# Mutations in a nanobody directed at antibiotic biosynthesis monooxygenase

Target, antibiotic biosynthesis monooxygenase from Hyphomonadaceae: MLHVYAKITPKPEHYEHAKSAVEAIVPATVKETGCARFEFFTDPNSTTLHLVETWTDQTALDAHYAQPYTKKVFAAYQDWLAKPPEVQTMTRLA

Starting nanobody, numbered sequentially along the chain: QVQLQESGGGLVQPGGSLRLSCAASGSISRSNSMGWYRQAPGKQRELVAAIEVGGFTWYADSVKGRFTISRDNAKNTVYLQMNSLKPEDTAVYYCTAWNFLTHEEYWGQGTQVTVSS

The predicted pose of the binder on its target:
């Protein structure tokens, strides 16, 4: 299993755009082959967005990034984010 | 031991192109984010382009549409294609790799890019 955490820091004027774009792809993403977890969060102050994901392997994650709806989000994020997304793989401990 | 080795810098005229390469070795892998910083004389270094673990790319506003970052995971190499170069792009360019959860950062020695007529 491949576990991924992503922290997304939108420009303040684009927070709602960034949030809505990922919300729109969650239903399709959770149906993808190899998607075991795709959960989307905001912080208490609604300034950053967070994803906690689990994929069966790297091939499944790569397939997700190849989806047209994912590519559309990535293209928009070029203009909407204040900084690069902070993405990291994790090992489950419990 | 982690090693990042840049190549491809040089002198180019305005409007020209260069392609930087960064070969990674040791413990740097596809599970690291990688990118390019630059530092012009008398300026603070700035992140120019990044490619994240999943392949997402990001660019500073000053280079969008002109620079393209890519990664070849089989060769453990990241590239920066720099087109339509301007004198303000003159800087030392550093290949970097990082893990934001552990705060580990790795830096190459840098390669000089000079844009001048």
């Amino acid at each position: 299993m491949l576990h991924v955490y992503a922290k997304i820091t939108p420009k303040p004027e684009h927070y709602e755009h960034a949030k809505s774009a990922v919300e729109a792809i969650v239903p399709a993403t959770v149906k993808e082959t190899g998607c075991a977890r795709f959960e989307f969060f905001t912080d208490p102050n609604s300034t950053t967005l967070h994803l906690v994901e689990t994929w069966t392997d790297q091939t499944a994650l790569d397939a997700h990034y190849a989806q047209p709806y994912t590519k559309k989000v990535f293209a928009a994020y070029q203009d909407w984010l204040a900084k690069p997304p902070e993405v990291q793989t994790m090992t489950r401990l419990a | 031991q982690v090693q990042l080795q840049e190549s491809g810098g040089g002198l180019v005229q305005p409007g020209g192109s260069l392609r930087l390469s960064c070969a990674a070795s040791g413990s740097i892998s596809r599970s690291n984010s990688m990118g390019w910083y630059r530092q012009a004389p008398g300026k603070q270094r700035e992140l120019v382009a990044a490619i994240e673990v999943g392949g997402f790319t990001w660019y500073a506003d000053s280079v969008k549409g002109r620079f393209t970052i890519s990664r070849d995971n089989a060769k453990n190499t990241v590239y920066l294609q720099m087109n339509s170069l301007k004198p303000e792009d003159t800087a030392v360019y550093y290949c970097t790799a990082w893990n934001f959860l552990t705060h580990e950062e790795y830096w190459g020695q840098g390669t000089q890019v000079t844009v001048s007529s």

All structures and binding outcomes described here were estimated by computation, and none was measured.

## Y59W+F100L

In the starting nanobody, Y59 in CDR2 grazed target Q78, while F100 in CDR3 lay against target Y5, E86, V87 and Q88. Y59W+F100L was predicted to weaken binding. The variant could not be placed reliably on the target, so contacts offered no explanation.

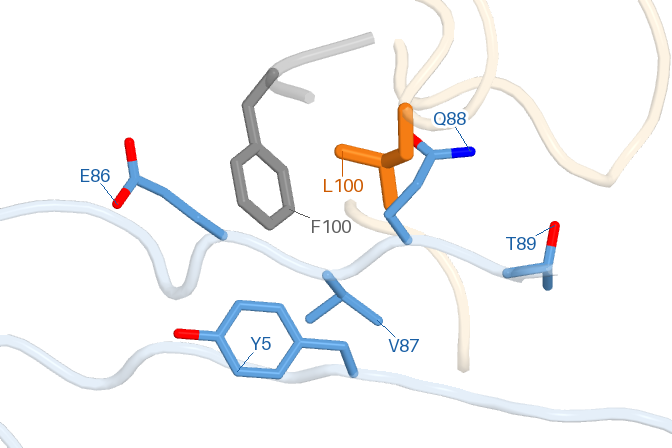
F100L near target Y5 and E86–T89, with the variant overlaid on the earlier pose (old side chain gray, new orange, target blue). Each close-up shows one of several predicted models, with close polar atoms joined by dashes; the text counts only contacts that most of the models share.

## W98R

W98R replaced a CDR3 tryptophan that had no persistent target contact. The calculation favored it, and it entered the parent sequence. R98 hydrogen-bonded to the backbone of target V87, probably helped by arginine's reach and hydrogen-bond donors. Binder F100 gained target V4 and T89, and binder H103 met target Q88, although binder N99 and E52 lost contacts.

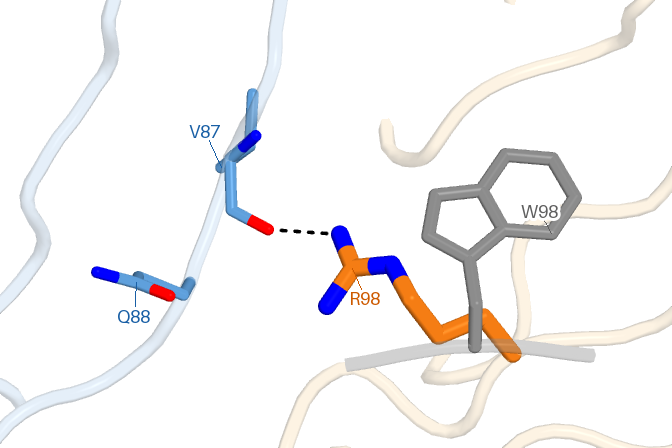
W98R beside target V87 and Q88.

## V53A+H103Y

Binder V53 rested on target Y65, while binder H103 contacted target Q88 and hydrogen-bonded to the T89 backbone. V53A+H103Y was disfavored by the calculation. A53 only brushed target Y65 and V87, Y103 found no stable partner, and the R98 hydrogen bond disappeared. These losses apparently outweighed new contacts from binder S31 and E52.

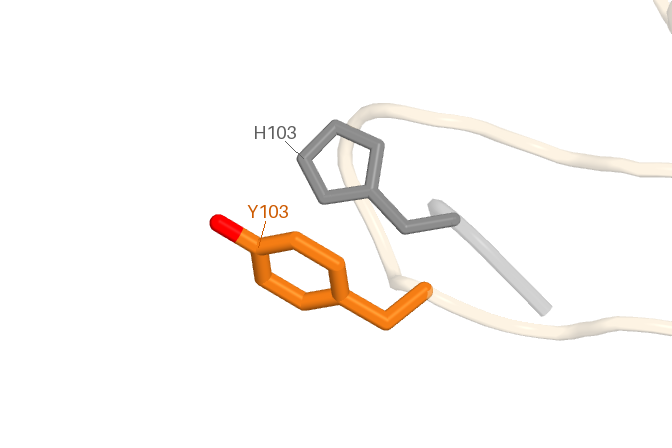
H103Y, with the old binder overlaid on the new pose and no target residue close enough to draw.

## E52D+G54L

In CDR2, E52 touched target P84, and G54 skimmed target Y65 and F74. Weaker binding was predicted for E52D+G54L. The pose shifted, bringing D52 against target V87 and L54 against target L61, Y65 and V87. Binder R98 lost its hydrogen bond and F100 left target V4 and V87, suggesting that accommodating the altered CDR2 came at the expense of CDR3.

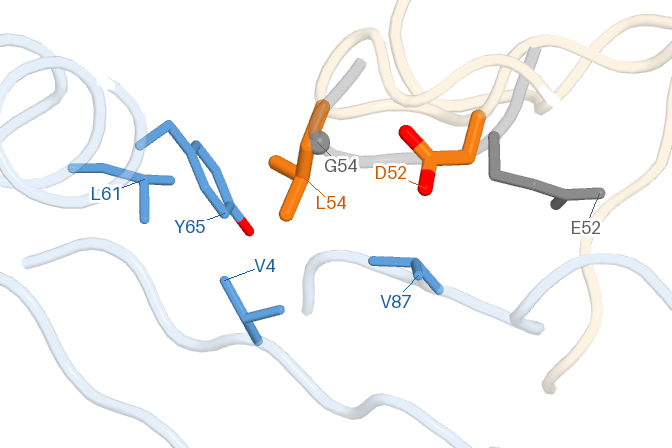
G54L and E52D near target V4, L61, Y65 and V87, with the old binder overlaid on the new pose.

## E52R

E52R reversed the charge of the binder residue beside target P84. It was predicted to weaken binding. R52 lay against target V87 instead, and binder R98 and H103 lost their hydrogen bonds to the target backbone. The arginine may have crowded or repelled R98 near V87.

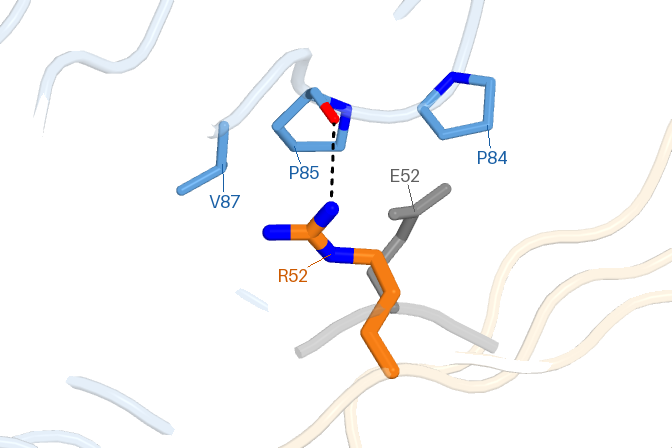
E52R with target P84, P85 and V87.

## F56T

F56T changed a CDR2 ring that nestled among target F74, Y77, Q78 and P85. The calculation strongly disfavored it and gave no dependable binding orientation. Threonine was probably too short and polar to cover this largely hydrophobic patch.

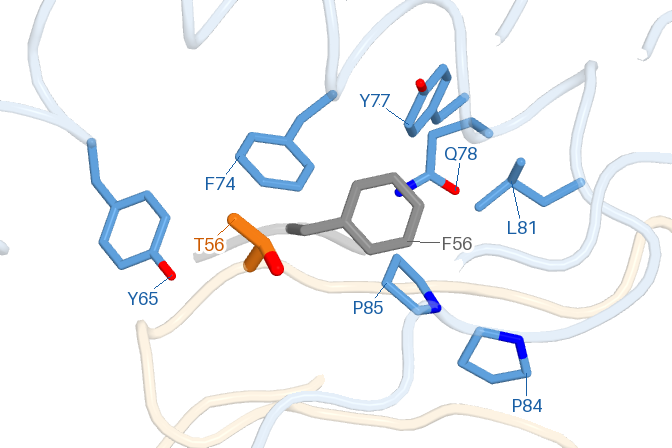
F56T among target Y65, F74, Y77, Q78, L81, P84 and P85.

## R30S+F56M

R30 in CDR1 had no lasting target contact in the parent sequence, whereas binder F56 occupied the patch around target F74. R30S+F56M was predicted to strengthen binding, and both mutations were carried forward. S30 remained unengaged, and M56 kept contact with target F74, Y77 and P85. Methionine's long, nonpolar side chain plausibly covered what threonine could not, but the contacts did not explain the gain.

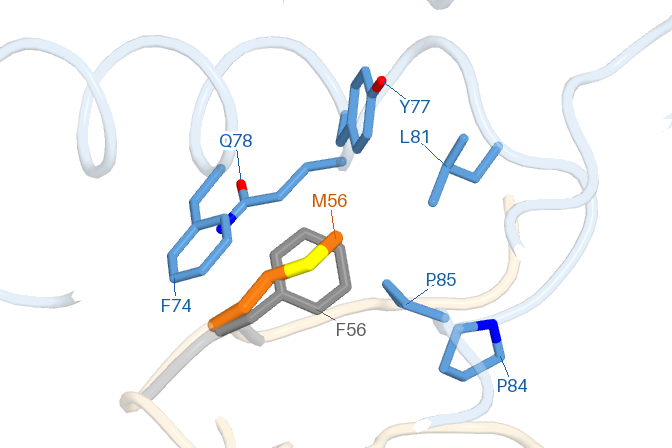
F56M among target F74, Y77, Q78, L81, P84 and P85.

## G54A+F100R

Binder G54 lightly touched target Y65 and F74. Binder F100 contacted target V4, L61, V87, Q88 and T89, with a backbone hydrogen bond to T89. G54A+F100R left predicted binding about the same and was not retained. A54 settled against Y65 and F74, while R100 kept only V87 and a backbone pairing with T89. Closer packing in CDR2 may have offset the loss of the ring.

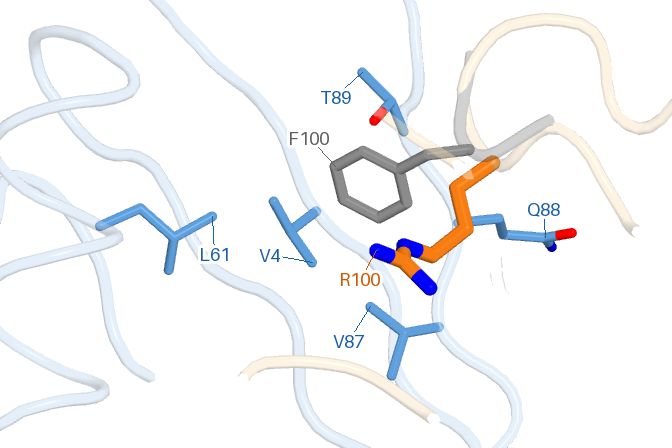
F100R with target V4, L61, V87, Q88 and T89.

## T57Q+F100V

Binder T57 hydrogen-bonded to target Q78 through both backbone and side chain, and binder F100 spanned the surface around target V87. The calculation disfavored T57Q+F100V. Only backbone hydrogen bonds survived at these positions, from Q57 to target Q78 and V100 to target T89, so either side-chain loss could have been responsible.

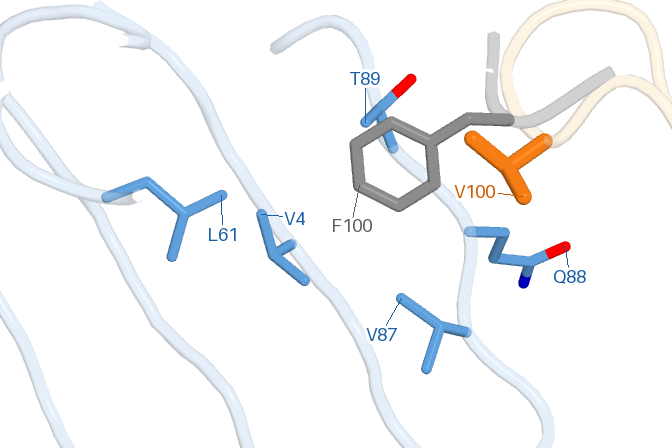
F100V with target V4, L61, V87, Q88 and T89.

## E52Y+F100T

This trial altered binder E52, beside target P84, and binder F100, over the surface around target V87. Much weaker binding was predicted. Y52 touched target P84 and P85, but T100 retained only a backbone hydrogen bond to target T89. Binder M56 left target Y77, and binder T57 and W58 each lost a hydrogen bond. Despite new contacts with target Q78, both loops seemed to fit less well.

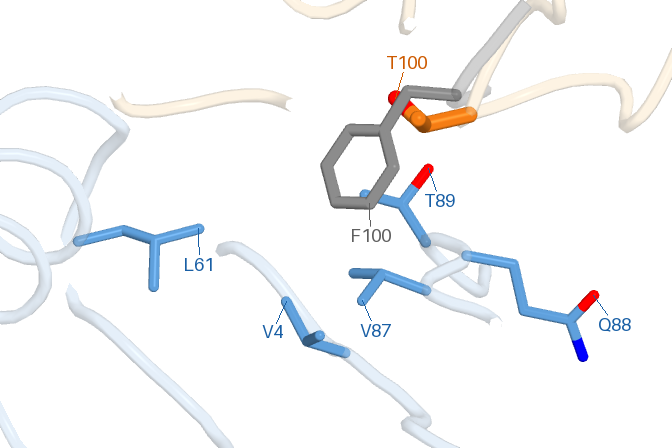
F100T with target V4, L61, V87, Q88 and T89.

## S31N+M56F

Binder S31 had no regular partner, and binder M56 lay on target F74, Y77 and P85. The calculation was essentially indifferent to S31N+M56F, and the parent sequence stood. N31 grazed target Q58, while F56 covered the same patch as methionine plus target Q78. Either large hydrophobic side chain appeared acceptable there.

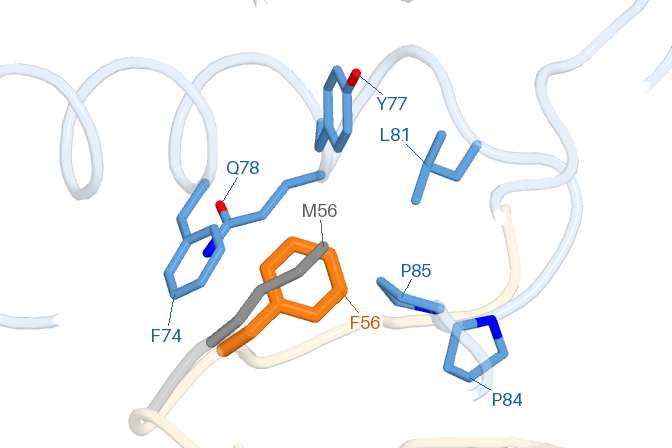
M56F among target F74, Y77, Q78, L81, P84 and P85.

## G55D+F100Y

G55 in CDR2 made no sustained target contact, while binder F100 touched target V4, L61 and V87–T89. G55D+F100Y was favored by the calculation and became the parent sequence. D55 stayed out of contact. Y100 lay on target V87 and T89, paired with the T89 backbone and hydrogen-bonded to target Q58. A ring bearing a hydroxyl may have suited this partly polar surface, although an indirect contribution from D55 remained possible.

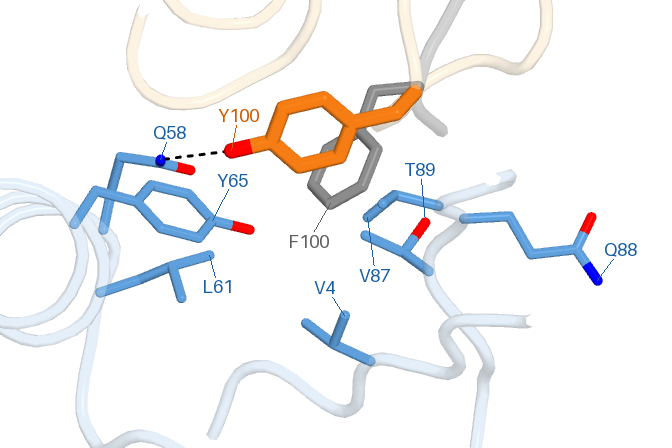
F100Y with target V4, Q58, L61, Y65, V87, Q88 and T89.

## W58K+H103N

Binder W58 lay along target A82, K83 and P84 and hydrogen-bonded to the L81 backbone. Binder H103 engaged target Q88 and the T89 backbone. W58K+H103N was predicted to weaken binding greatly, and no trustworthy complex emerged. Lysine lacked the broad indole surface and may have been repelled by target K83, but its effect could not be separated from that of H103N.

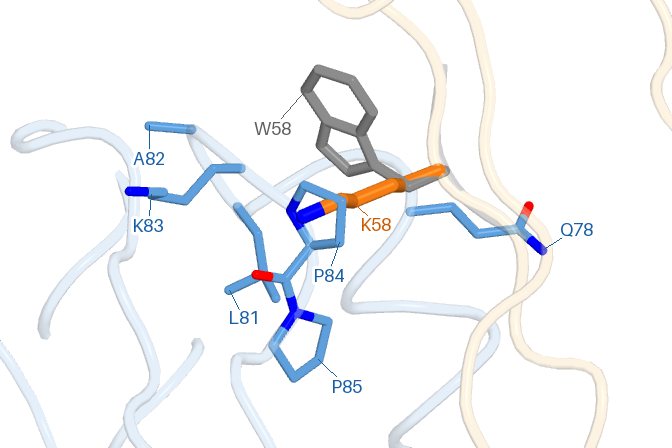
W58K near target Q78 and L81–P85, with the variant overlaid on the earlier pose.

## G54A+L101Q

Binder G54 made only glancing contact with target Y65 and F74, while L101 in CDR3 rested on target T89 and bonded to it through the backbone. Stronger binding was predicted for G54A+L101Q, and both mutations were kept. A54 fitted against Y65 and F74, whereas Q101 merely brushed target T89 and T91. Binder A50 met target P84 and H103 hydrogen-bonded to target Q88, although Y100 lost its bond to target Q58 and some contact with T89. The added methyl group may have filled a small gap, but G54A was never tried alone.

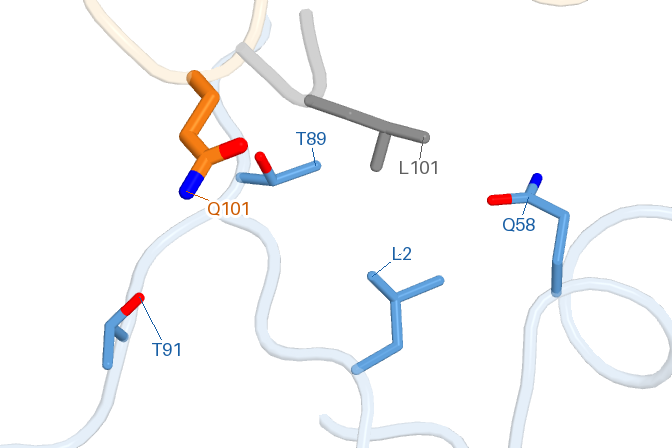
L101Q with target L2, Q58, T89 and T91.

## V53I

V53I enlarged the binder side chain lying against target Y65 and V87. The calculation disfavored it. I53 touched the same residues, so the contacts gave no clear reason, though valine may already have filled the available space.

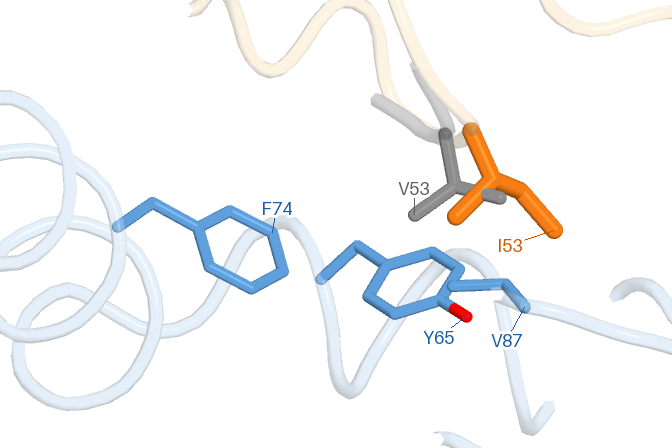
V53I with target Y65, F74 and V87.

## Y100E

Binder Y100 lay on target V87 and paired with the T89 backbone. Y100E was predicted to weaken binding. E100 still touched V87 but lost the backbone hydrogen bond, and a carboxylate probably suited this nonpolar neighbor less well than a ring.

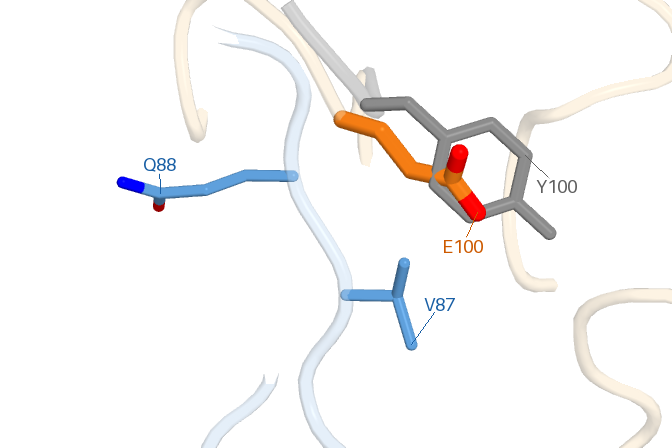
Y100E beside target V87 and Q88.

## V53L+Y100R

This trial changed binder V53, against target Y65 and V87, together with binder Y100, against target V87 and the T89 backbone. The pair was strongly disfavored by the calculation. L53 kept valine's partners, while R100 touched V87 without bonding to T89. Because arginine had been tolerated alongside G54A in an earlier parent sequence, the decline may have reflected the larger residue at 53 or the changed surroundings of position 100.

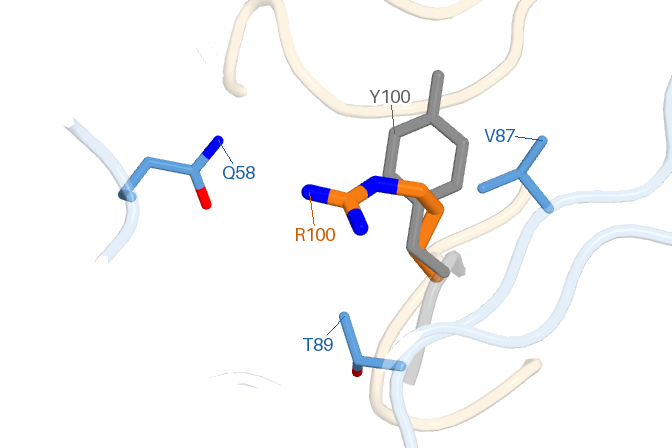
Y100R with target Q58, V87 and T89.

## The final design

The best design carried R30S, G54A, G55D, F56M, W98R, F100Y and L101Q. It was predicted to bind far more strongly than the starting nanobody, with a confidently modelled interface.

Final sequence: QVQLQESGGGLVQPGGSLRLSCAASGSISSSNSMGWYRQAPGKQRELVAAIEVADMTWYADSVKGRFTISRDNAKNTVYLQMNSLKPEDTAVYYCTARNYQTHEEYWGQGTQVTVSS

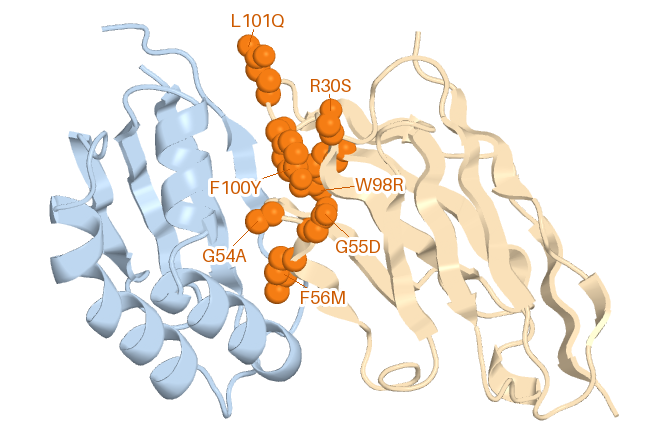
The final complex, with the target pale blue, the binder pale orange and side chains differing from the start as orange spheres.

## What the predictions favored at this target

CDR2 carried much of the interface. The predictions favored methionine or phenylalanine at binder position 56 against target F74, Y77 and P85, and compact V53 and A54 beside target Y65. The best design kept T57 bonded to target Q78, W58 along the target L81–P84 loop, and L47, A50 and E52 around target P84. Framework D61 and K64 formed salt bridges with target K11 and D79, but were never varied.

In CDR3, the predictions favored an aromatic residue at 100, lying on target V87 and paired with the T89 backbone, while H103 engaged target Q88. Arginine was preferred to tryptophan at 98, although its hydrogen bond was not among the final contacts.

Judged by single mutations, the choices to avoid were arginine at 52, isoleucine at 53, threonine at 56 and glutamate at 100. Paired mutations argued less directly against leucine at 54, smaller side chains at 100, and replacing V53, T57, W58 or H103.